Student: The target is the ParE toxin of the parDE type II toxin-antitoxin system: MLLLRKDAEADIRSAFKWYEHQKKGLGRVFIAEIDRVITSVEEQPELYAEVFGSVRRALSRRFPYAVYFVRRDLHVIILGVLHQRRHPAVWQKRF
The starting binder is a nanobody, numbered sequentially: QVQLQESGGGLVQAGGSLRLSCAASGNILIIRAMGWYRQAPGKERELVAGIRLDGSTNYADSVKGRFTISRDNAKNTVYLQMNSLKPEDTAVYYCAVEAFLSGTSPSPSYYWGQGTQVTVSS

Here is the predicted structure of the unmutated complex.
């Protein structure tokens, strides 16, 4: 099962708005890429190494963003979608 | 909530064409997939065609080569172009959407349209 936390939803919405401000339509390209990463994480979560405790990170290929998640029982929980150069403390304090 | 507005159904002669449309609206974060199912009287609802956000498609064998699914992500709208229609294509066609909503459930939700009748006369 796939779950998306409120913080991750807010991350996606903020990034979408930022990319749309840069170029009309770019936010939708971003959303499509993030969904592709989320789908890969959902299907094969074990491919992604743990980067902080049980938190794993999947990098986007087309945008400088990473999807942070955990596996809990039968769930994959998306914790955040953050720019790859964000200071670790920003996302670690969420988790 | 997601609202689905279907259109484009009706009566058509065998060999003819129809184009179905379904527009999704509401408090939507990501529409992960959109598609069409159909149900003829006395039969189970079956997948006709689906399209994911990345553009990958899936078709029932019975419609391959005759039907084409597409989506306009800017309008949150899915289309089904139905060519070379046969009497056995007669059914109620249902739009289906898998989406993450803003500010509600953390899991993806599944939505169905009201259905639109397609009738193919011989």
């Amino acid at each position: 099962m796939l779950l998306l936390r409120k913080d991750a939803e807010a991350d996606i919405r903020s990034a979408f708005k930022w990319y749309e401000h840069q170029k009309k339509g770019l936010g939708r390209v971003f959303i499509a890429e993030i969904d592709r990463v989320i789908t890969s994480v959902e299907e094969q979560p074990e491919l992604y190494a743990e980067v902080f405790g049980s938190v794993r990170r999947a990098l986007s290929r087309r945008f400088p963003y990473a999807v942070y998640f955990v596996r809990r029982d039968l769930h994959v929980i998306i914790l955040g979608v953050l720019h790859q150069r964000r200071h670790p403390a920003v996302w670690q304090k969420r988790f | 909530q997601v609202q689905l507005q279907e259109s484009g159904g009706g009566l058509v002669q065998a060999g003819g064409s129809l184009r179905l449309s379904c527009a999704a609206s509401g408090n939507i974060l990501i529409i992960r997939a959109m598609g069409w199912y159909r149900q003829a009287p006395g039969k189970e609802r079956e997948l006709v065609a689906g399209i994911r956000l990345d553009g990958s498609t899936n078709y029932a064998d019975s419609v391959k080569g005759r039907f084409t699914i597409s989506r306009d992500n800017a309008k949150n709208t899915v289309y089904l172009q139905m060519n070379s229609l046969k009497p056995e294509d007669t059914a109620v066609y249902y739009c289906a959407v898998e989406a993450f909503l803003s500010g509600t459930s953390p899991s993806p939700s599944y939505y169905w349209g009201q259905g639109t009748q397609v009738t193919v006369s011989s």

Tutor: All structures and binding outcomes here are predicted, not measured.

Student: The nanobody's Phe100, in CDR3, rests against target Leu2 and Leu4. Is the Phe100Leu variant a poorer binder than the starting design?

Tutor: Yes, it is predicted to be poorer, and no reliable pose emerges. Leucine may be too small to cover those two leucines.

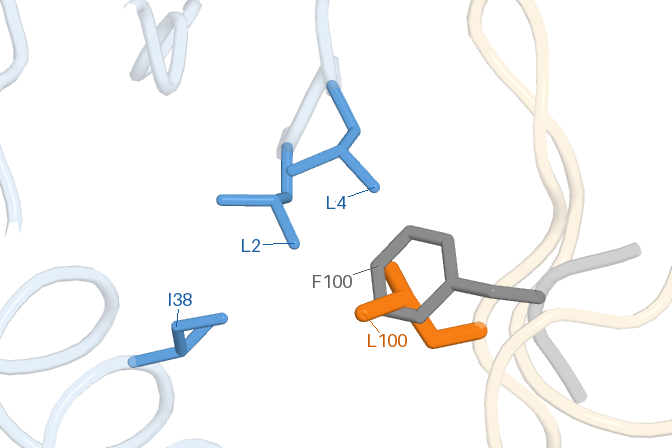
Phe100Leu near target Leu2, Leu4 and Ile38, with the old side chain gray, the new one orange and target residues blue. The close-ups each come from a single predicted structure, whose polar contacts are dashed; the text goes by what most predictions agree on, which may be fewer bonds.

Student: Arg32, in CDR1, forms salt bridges with target Asp35 and Glu42 and a hydrogen bond with Thr39. Does Arg32Trp impair binding?

Tutor: Yes, predicted binding is badly impaired, with no dependable pose. Tryptophan brings bulk but no charge to pair with those acids.

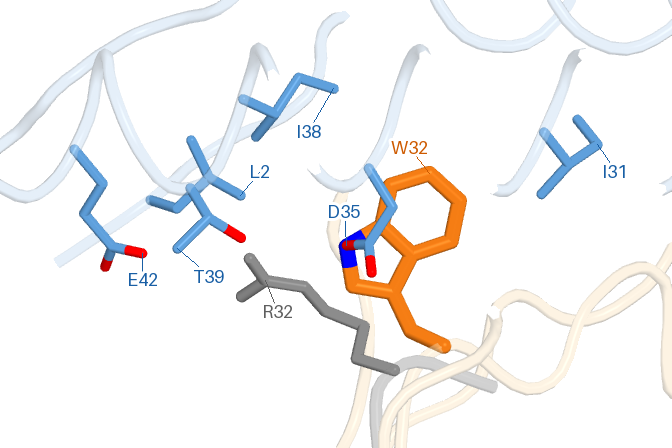
Arg32Trp near target Asp35, Thr39 and Glu42.

Student: Leu29, in CDR1, touches target Glu9. Claim: Leu29Phe and the parent bind about equally. True or false?

Tutor: False; the variant is predicted to bind better and becomes the parent. Phe29 reaches target Leu4, Glu9, Ile12 and Arg13, so the ring probably fills space that leucine leaves empty. Nearby contacts shift too, including a new salt bridge from binder Arg52 to target Asp35.

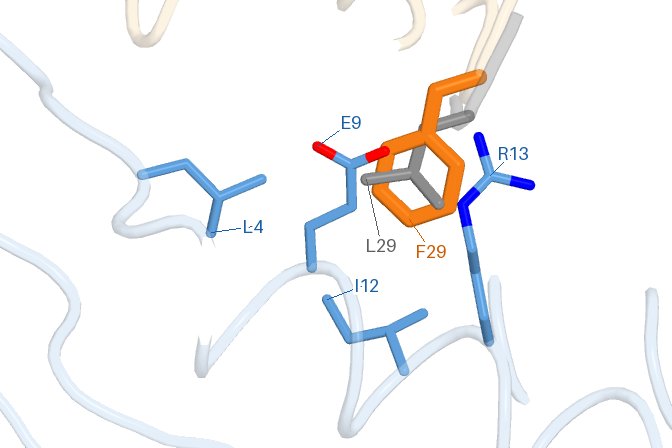
Leu29Phe near target Leu4, Glu9, Ile12 and Arg13.

Student: Arg32 keeps its bonds and now also leans on target Asp35. With Arg32Glu, would binding get stronger?

Tutor: No, it is predicted to weaken sharply. The nanobody adopts a different pose, with Glu32 just grazing target Phe16. Asp35 and Glu42 likely repel the added acid.

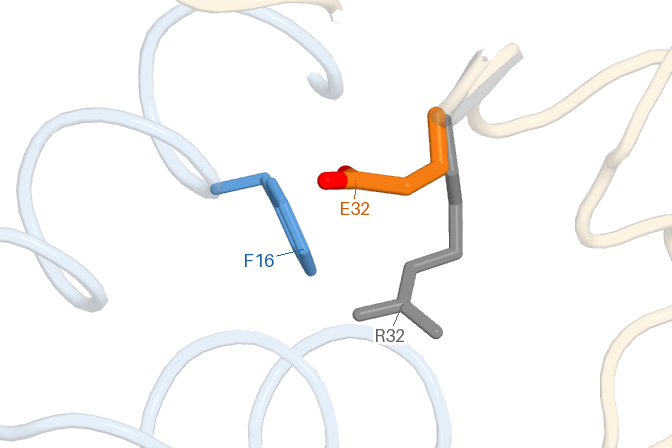
Arg32Glu near target Phe16, with the parent superposed on the variant's pose.

Student: What's the verdict on Phe29Gln+Arg32Tyr+Phe100Tyr+Ser107Asp? It replaces both packing rings, the bridging arginine, and a CDR3 serine that hydrogen-bonds to the backbone of target Leu2.

Tutor: Unfavorable: much weaker predicted binding, without a trustworthy pose. Losing the arginine could be enough, but the four effects cannot be separated.

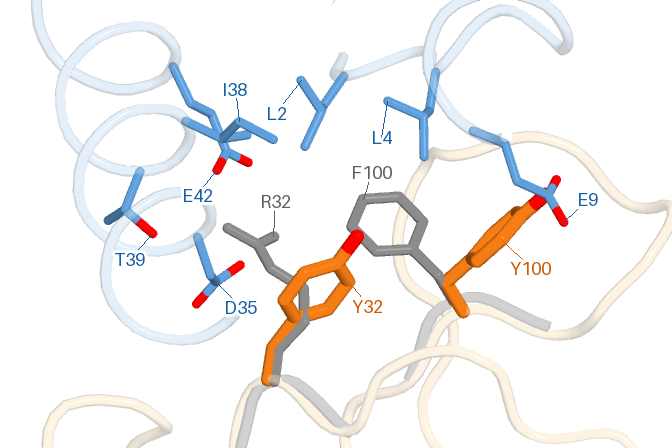
Arg32Tyr and Phe100Tyr, superposed on the parent's pose, near target Leu2, Leu4, Asp35 and Glu42.

Student: Might Arg32Pro, at the position bridging target Asp35 and Glu42, be expected to bind more poorly?

Tutor: Yes, far poorer binding is expected, and the pose is uncertain. Proline offers neither charge nor reach, and may also distort the backbone.

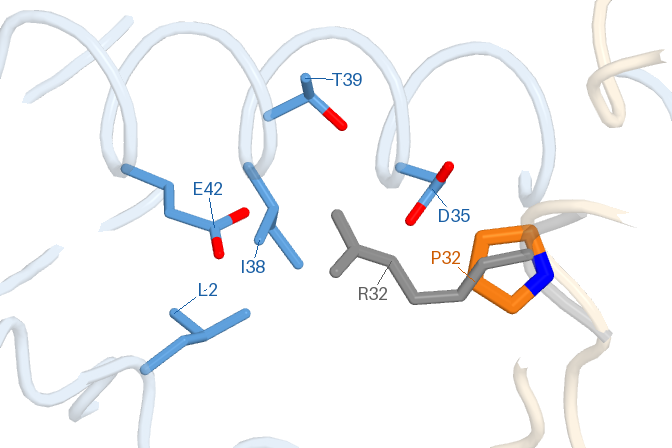
Arg32Pro, superposed on the parent's pose, near target Asp35, Thr39 and Glu42.

Student: Arg32Lys keeps a positive charge facing those acids. Is it a poorer binder than the parent?

Tutor: Yes, far poorer in the prediction, with no convincing pose. Charge alone seems insufficient. Arginine's broad guanidinium group can probably engage target Asp35, Thr39 and Glu42 together, as lysine's single amine cannot.

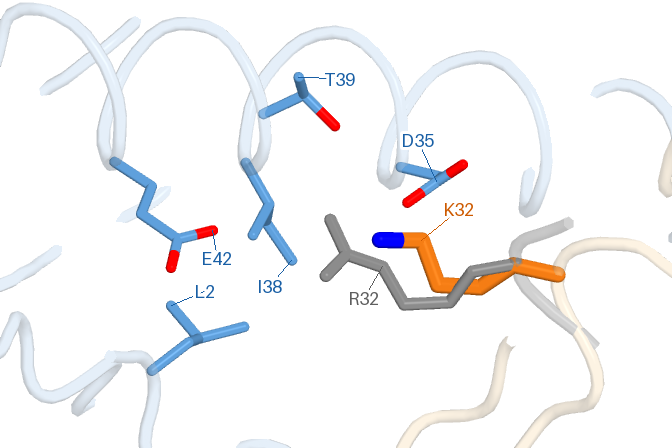
Arg32Lys near target Asp35, Thr39 and Glu42.

Student: Ile30 in CDR1 touches target Ile31, and Asp54 in CDR2 pairs with target Arg36. In CDR3, Pro106 rests on target Leu3 and bonds to Leu4's backbone, while Ser107 bonds to Leu2's. Does Ile30Leu+Asp54Glu+Pro106Arg+Ser107Tyr impair binding?

Tutor: Yes, predicted binding is impaired. Leu30 still touches Ile31, and Arg106 keeps the backbone bond but loses Leu3. Tyr107 trades the Leu2 bond for contacts with target Met1, Leu3 and His75. Glu54 touches Arg36 without a salt bridge. The losses apparently outweigh the gains, though no single mutation can be blamed.

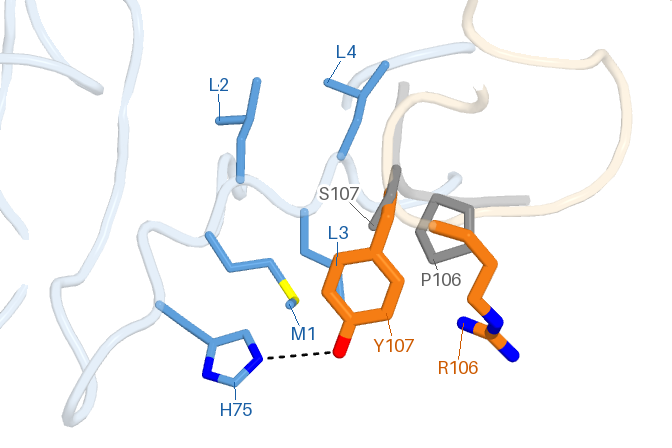
Pro106Arg and Ser107Tyr near target Met1, Leu2, Leu3, Leu4 and His75.

Student: Phe29 lies against target Leu4, Glu9, Ile12 and Arg13. Claim: Phe29Met and the parent bind about equally. True or false?

Tutor: False; the variant is predicted to bind far worse and has no reliable pose. Methionine is hydrophobic too, so the ring's shape and rigidity probably matter.

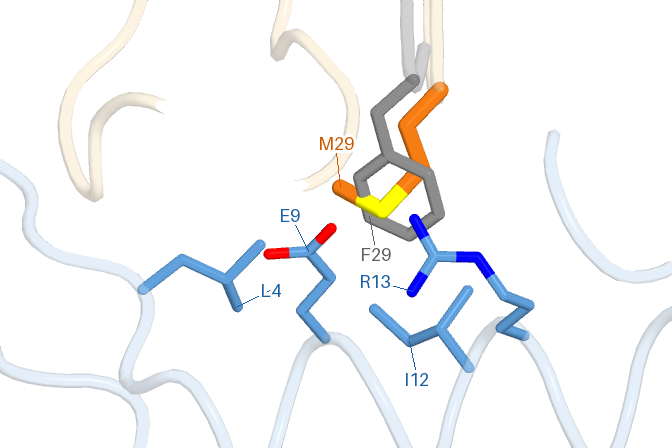
Phe29Met near target Leu4, Glu9, Ile12 and Arg13.

Student: Leu53, in CDR2, sits against target Ile31 and Ala32. With Leu53Phe, would binding get stronger?

Tutor: No, it should weaken greatly, and the placement becomes uncertain. There may be no room for a ring against this part of the helix.

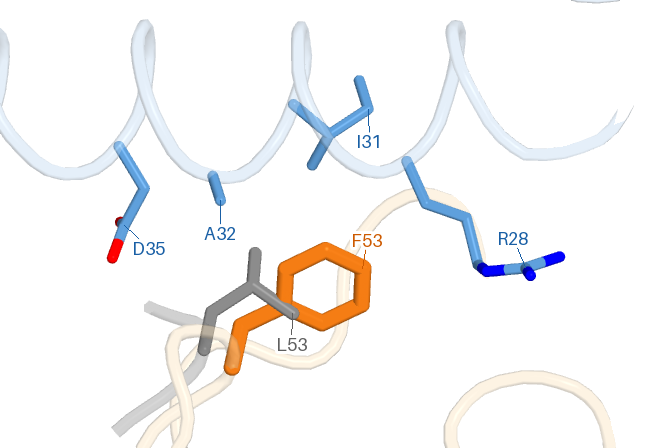
Leu53Phe near target Arg28, Ile31, Ala32 and Asp35.

Student: What's the verdict on Phe100Asp, replacing the ring on target Leu2 and Leu4?

Tutor: Unfavorable: far weaker predicted binding and no dependable pose. A short, charged side chain presumably suits this greasy patch even less than leucine does.

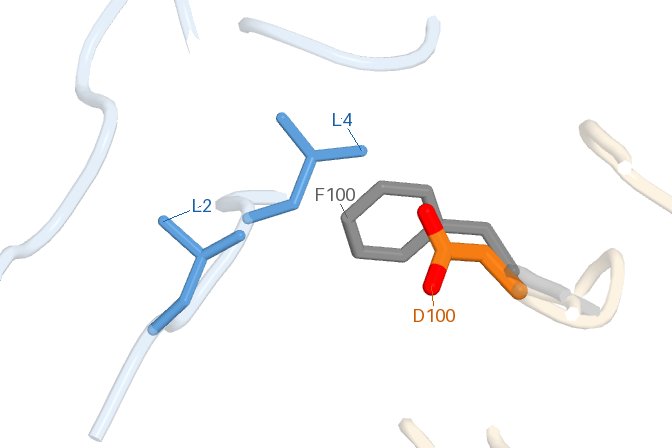
Phe100Asp, superposed on the parent's pose, near target Leu2 and Leu4.

Student: Might Phe29Asp, replacing the ring between target Leu4, Glu9, Ile12 and Arg13, be expected to bind more poorly?

Tutor: Yes, much poorer binding is expected, with the pose in doubt. Aspartate likely gives up the hydrophobic packing while putting a negative charge near Glu9.

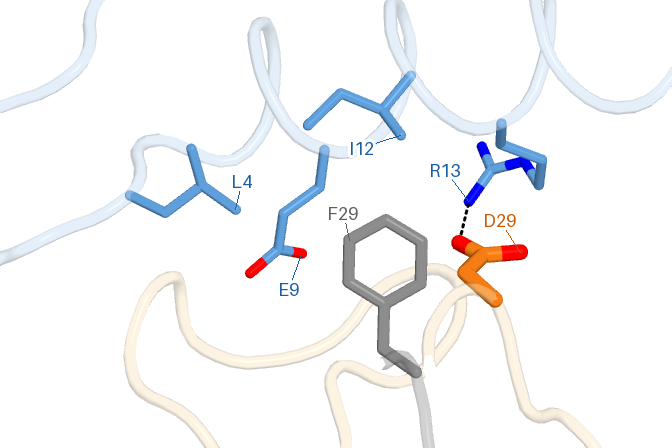
Phe29Asp near target Leu4, Glu9, Ile12 and Arg13.

Student: Phe29Lys+Arg32Met+Ser107Val+Pro108Trp changes that ring, the bridging arginine, and two CDR3 residues touching target Leu2. Is it a poorer binder than the parent?

Tutor: Yes, far poorer by prediction, and no credible pose appears. Changes at 29 or 32 could explain that, so it says little about 107 and 108.

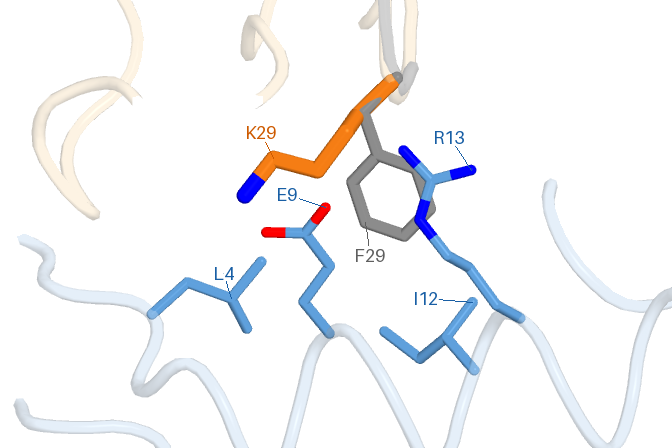
Phe29Lys, superposed on the parent's pose, near target Leu4, Glu9, Ile12 and Arg13.

Student: Phe29 and Phe100 flank target Leu4, Leu53 meets target Ile31 and Ala32, and Ser107 bonds to target Leu2. Does Phe29Ile+Leu53Tyr+Phe100Val+Ser107Asn impair binding?

Tutor: Yes, severely in the prediction, leaving no reliable pose. Shrinking both rings and enlarging residue 53 echoes earlier setbacks, but each mutation's share is unknown.

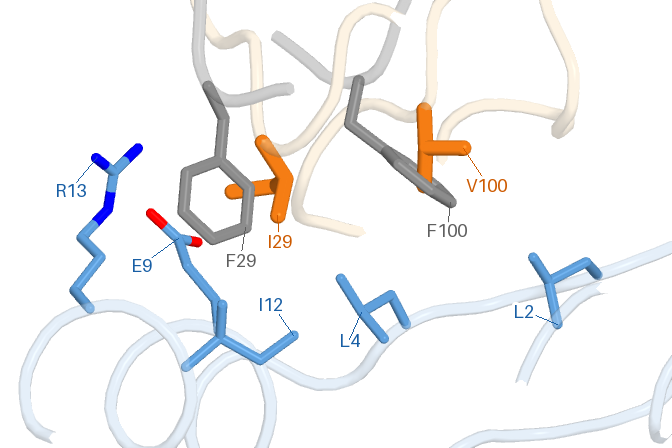
Phe29Ile and Phe100Val near target Leu2, Leu4, Glu9, Ile12 and Arg13.

Student: Asp54 forms a salt bridge with target Arg36. Claim: Asp54Pro and the parent bind about equally. True or false?

Tutor: False; predicted binding is far worse. Pro54 makes no lasting contact, and neighboring Leu53 loses target Ile31. Proline removes the charge pair and may also reshape CDR2.

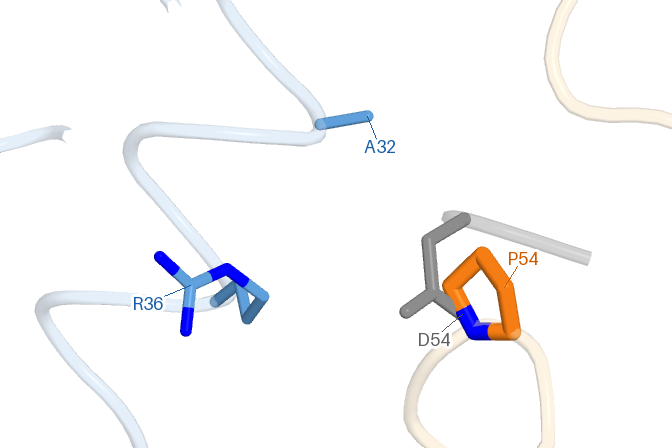
Asp54Pro near target Ala32 and Arg36.

Student: Pro106 rests on target Leu3 and shares a backbone hydrogen bond with Leu4. With Pro106Val, would binding get stronger?

Tutor: No, it should stay about the same, so the parent stays. Val106 loses Leu3 but keeps the backbone bond, and binder Gly103 regains a bond to target Glu9. The proline ring seems dispensable.

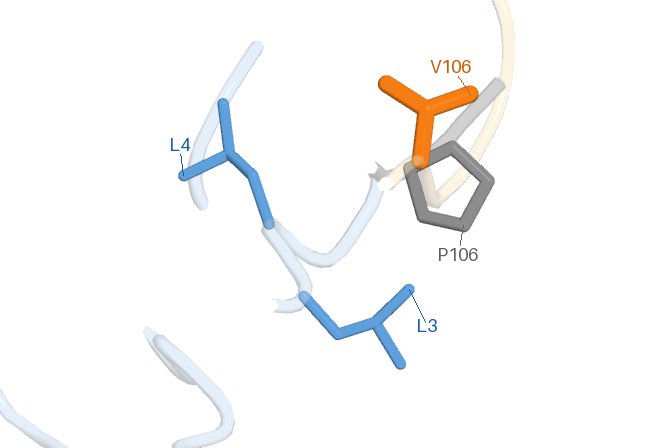
Pro106Val near target Leu3 and Leu4.

Student: Ile30 touches only target Ile31. What's the verdict on Ile30Tyr?

Tutor: Favorable: stronger predicted binding, making this the new parent. Tyr30 keeps Ile31 and both packs against and hydrogen-bonds to target Asp35. A ring tipped with a hydroxyl plausibly suits a spot where hydrophobic and acidic residues meet.

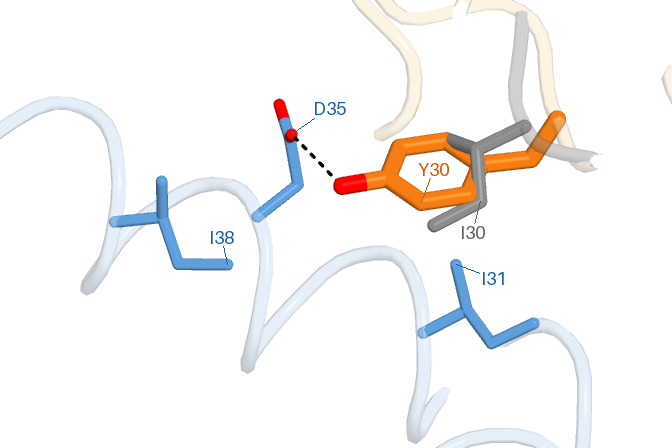
Ile30Tyr near target Ile31, Asp35 and Ile38.

Student: In CDR3, Leu101 and Thr104 make no lasting contact, Pro106 holds target Leu3 and Leu4, and Pro108 touches target Leu2. Might Leu101Phe+Thr104Asp+Pro106Leu+Pro108Gly be expected to bind more poorly?

Tutor: No; it should bind better, and all four mutations are kept. Asp104 lies against target Arg5 and bonds to Lys6's backbone, while Leu106 covers target Met1 and Leu3. Phe101 only brushes target Glu9, and Gly108 has no steady contact. Binder Ser105 takes over the backbone bond to Leu4, and Ser102 and Gly103 bond to Glu9. The loop may fit the target's first strand better, but no mutation can be credited alone.

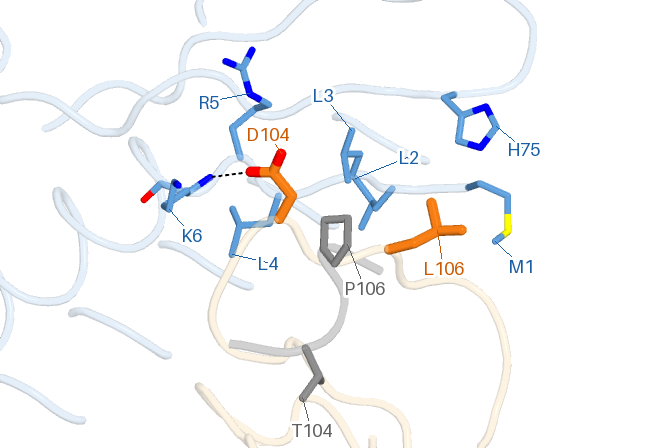
Thr104Asp and Pro106Leu near target Met1, Leu3, Leu4, Arg5 and Lys6.

Student: Which design is best overall?

Tutor: This last variant, which carries Leu29Phe+Ile30Tyr+Leu101Phe+Thr104Asp+Pro106Leu+Pro108Gly. It is predicted to bind far better than the start, with a confidently modelled interface.
Its sequence is: QVQLQESGGGLVQAGGSLRLSCAASGNIFYIRAMGWYRQAPGKERELVAGIRLDGSTNYADSVKGRFTISRDNAKNTVYLQMNSLKPEDTAVYYCAVEAFFSGDSLSGSYYWGQGTQVTVSS

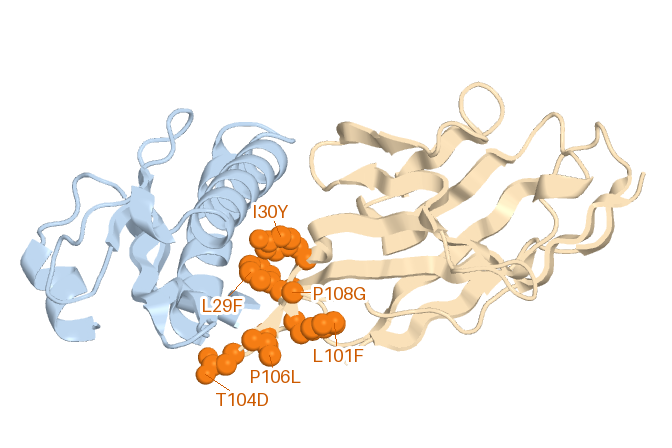
The final complex, with the target pale blue, the binder pale orange and side chains that differ from the start as orange spheres.

Student: So what does this target want from a binder?

Tutor: The predictions favor arginine at binder position 32, facing target Asp35, Thr39 and Glu42, and phenylalanines at 29 and 100, covering the patch around target Leu2, Leu4 and Ile12. Along the helix bearing Ile31, Asp35 and Arg36, they favor tyrosine at 30, leucine at 53 and aspartate at 54. CDR3 does best with backbone bonds to target Leu2 and Leu4, and tolerates valine or leucine at 106, the latter tried only in combination.

They argue against replacing Arg32, even with lysine, against nonaromatic residues at 29 or 100, and against a ring at 53 or proline at 54.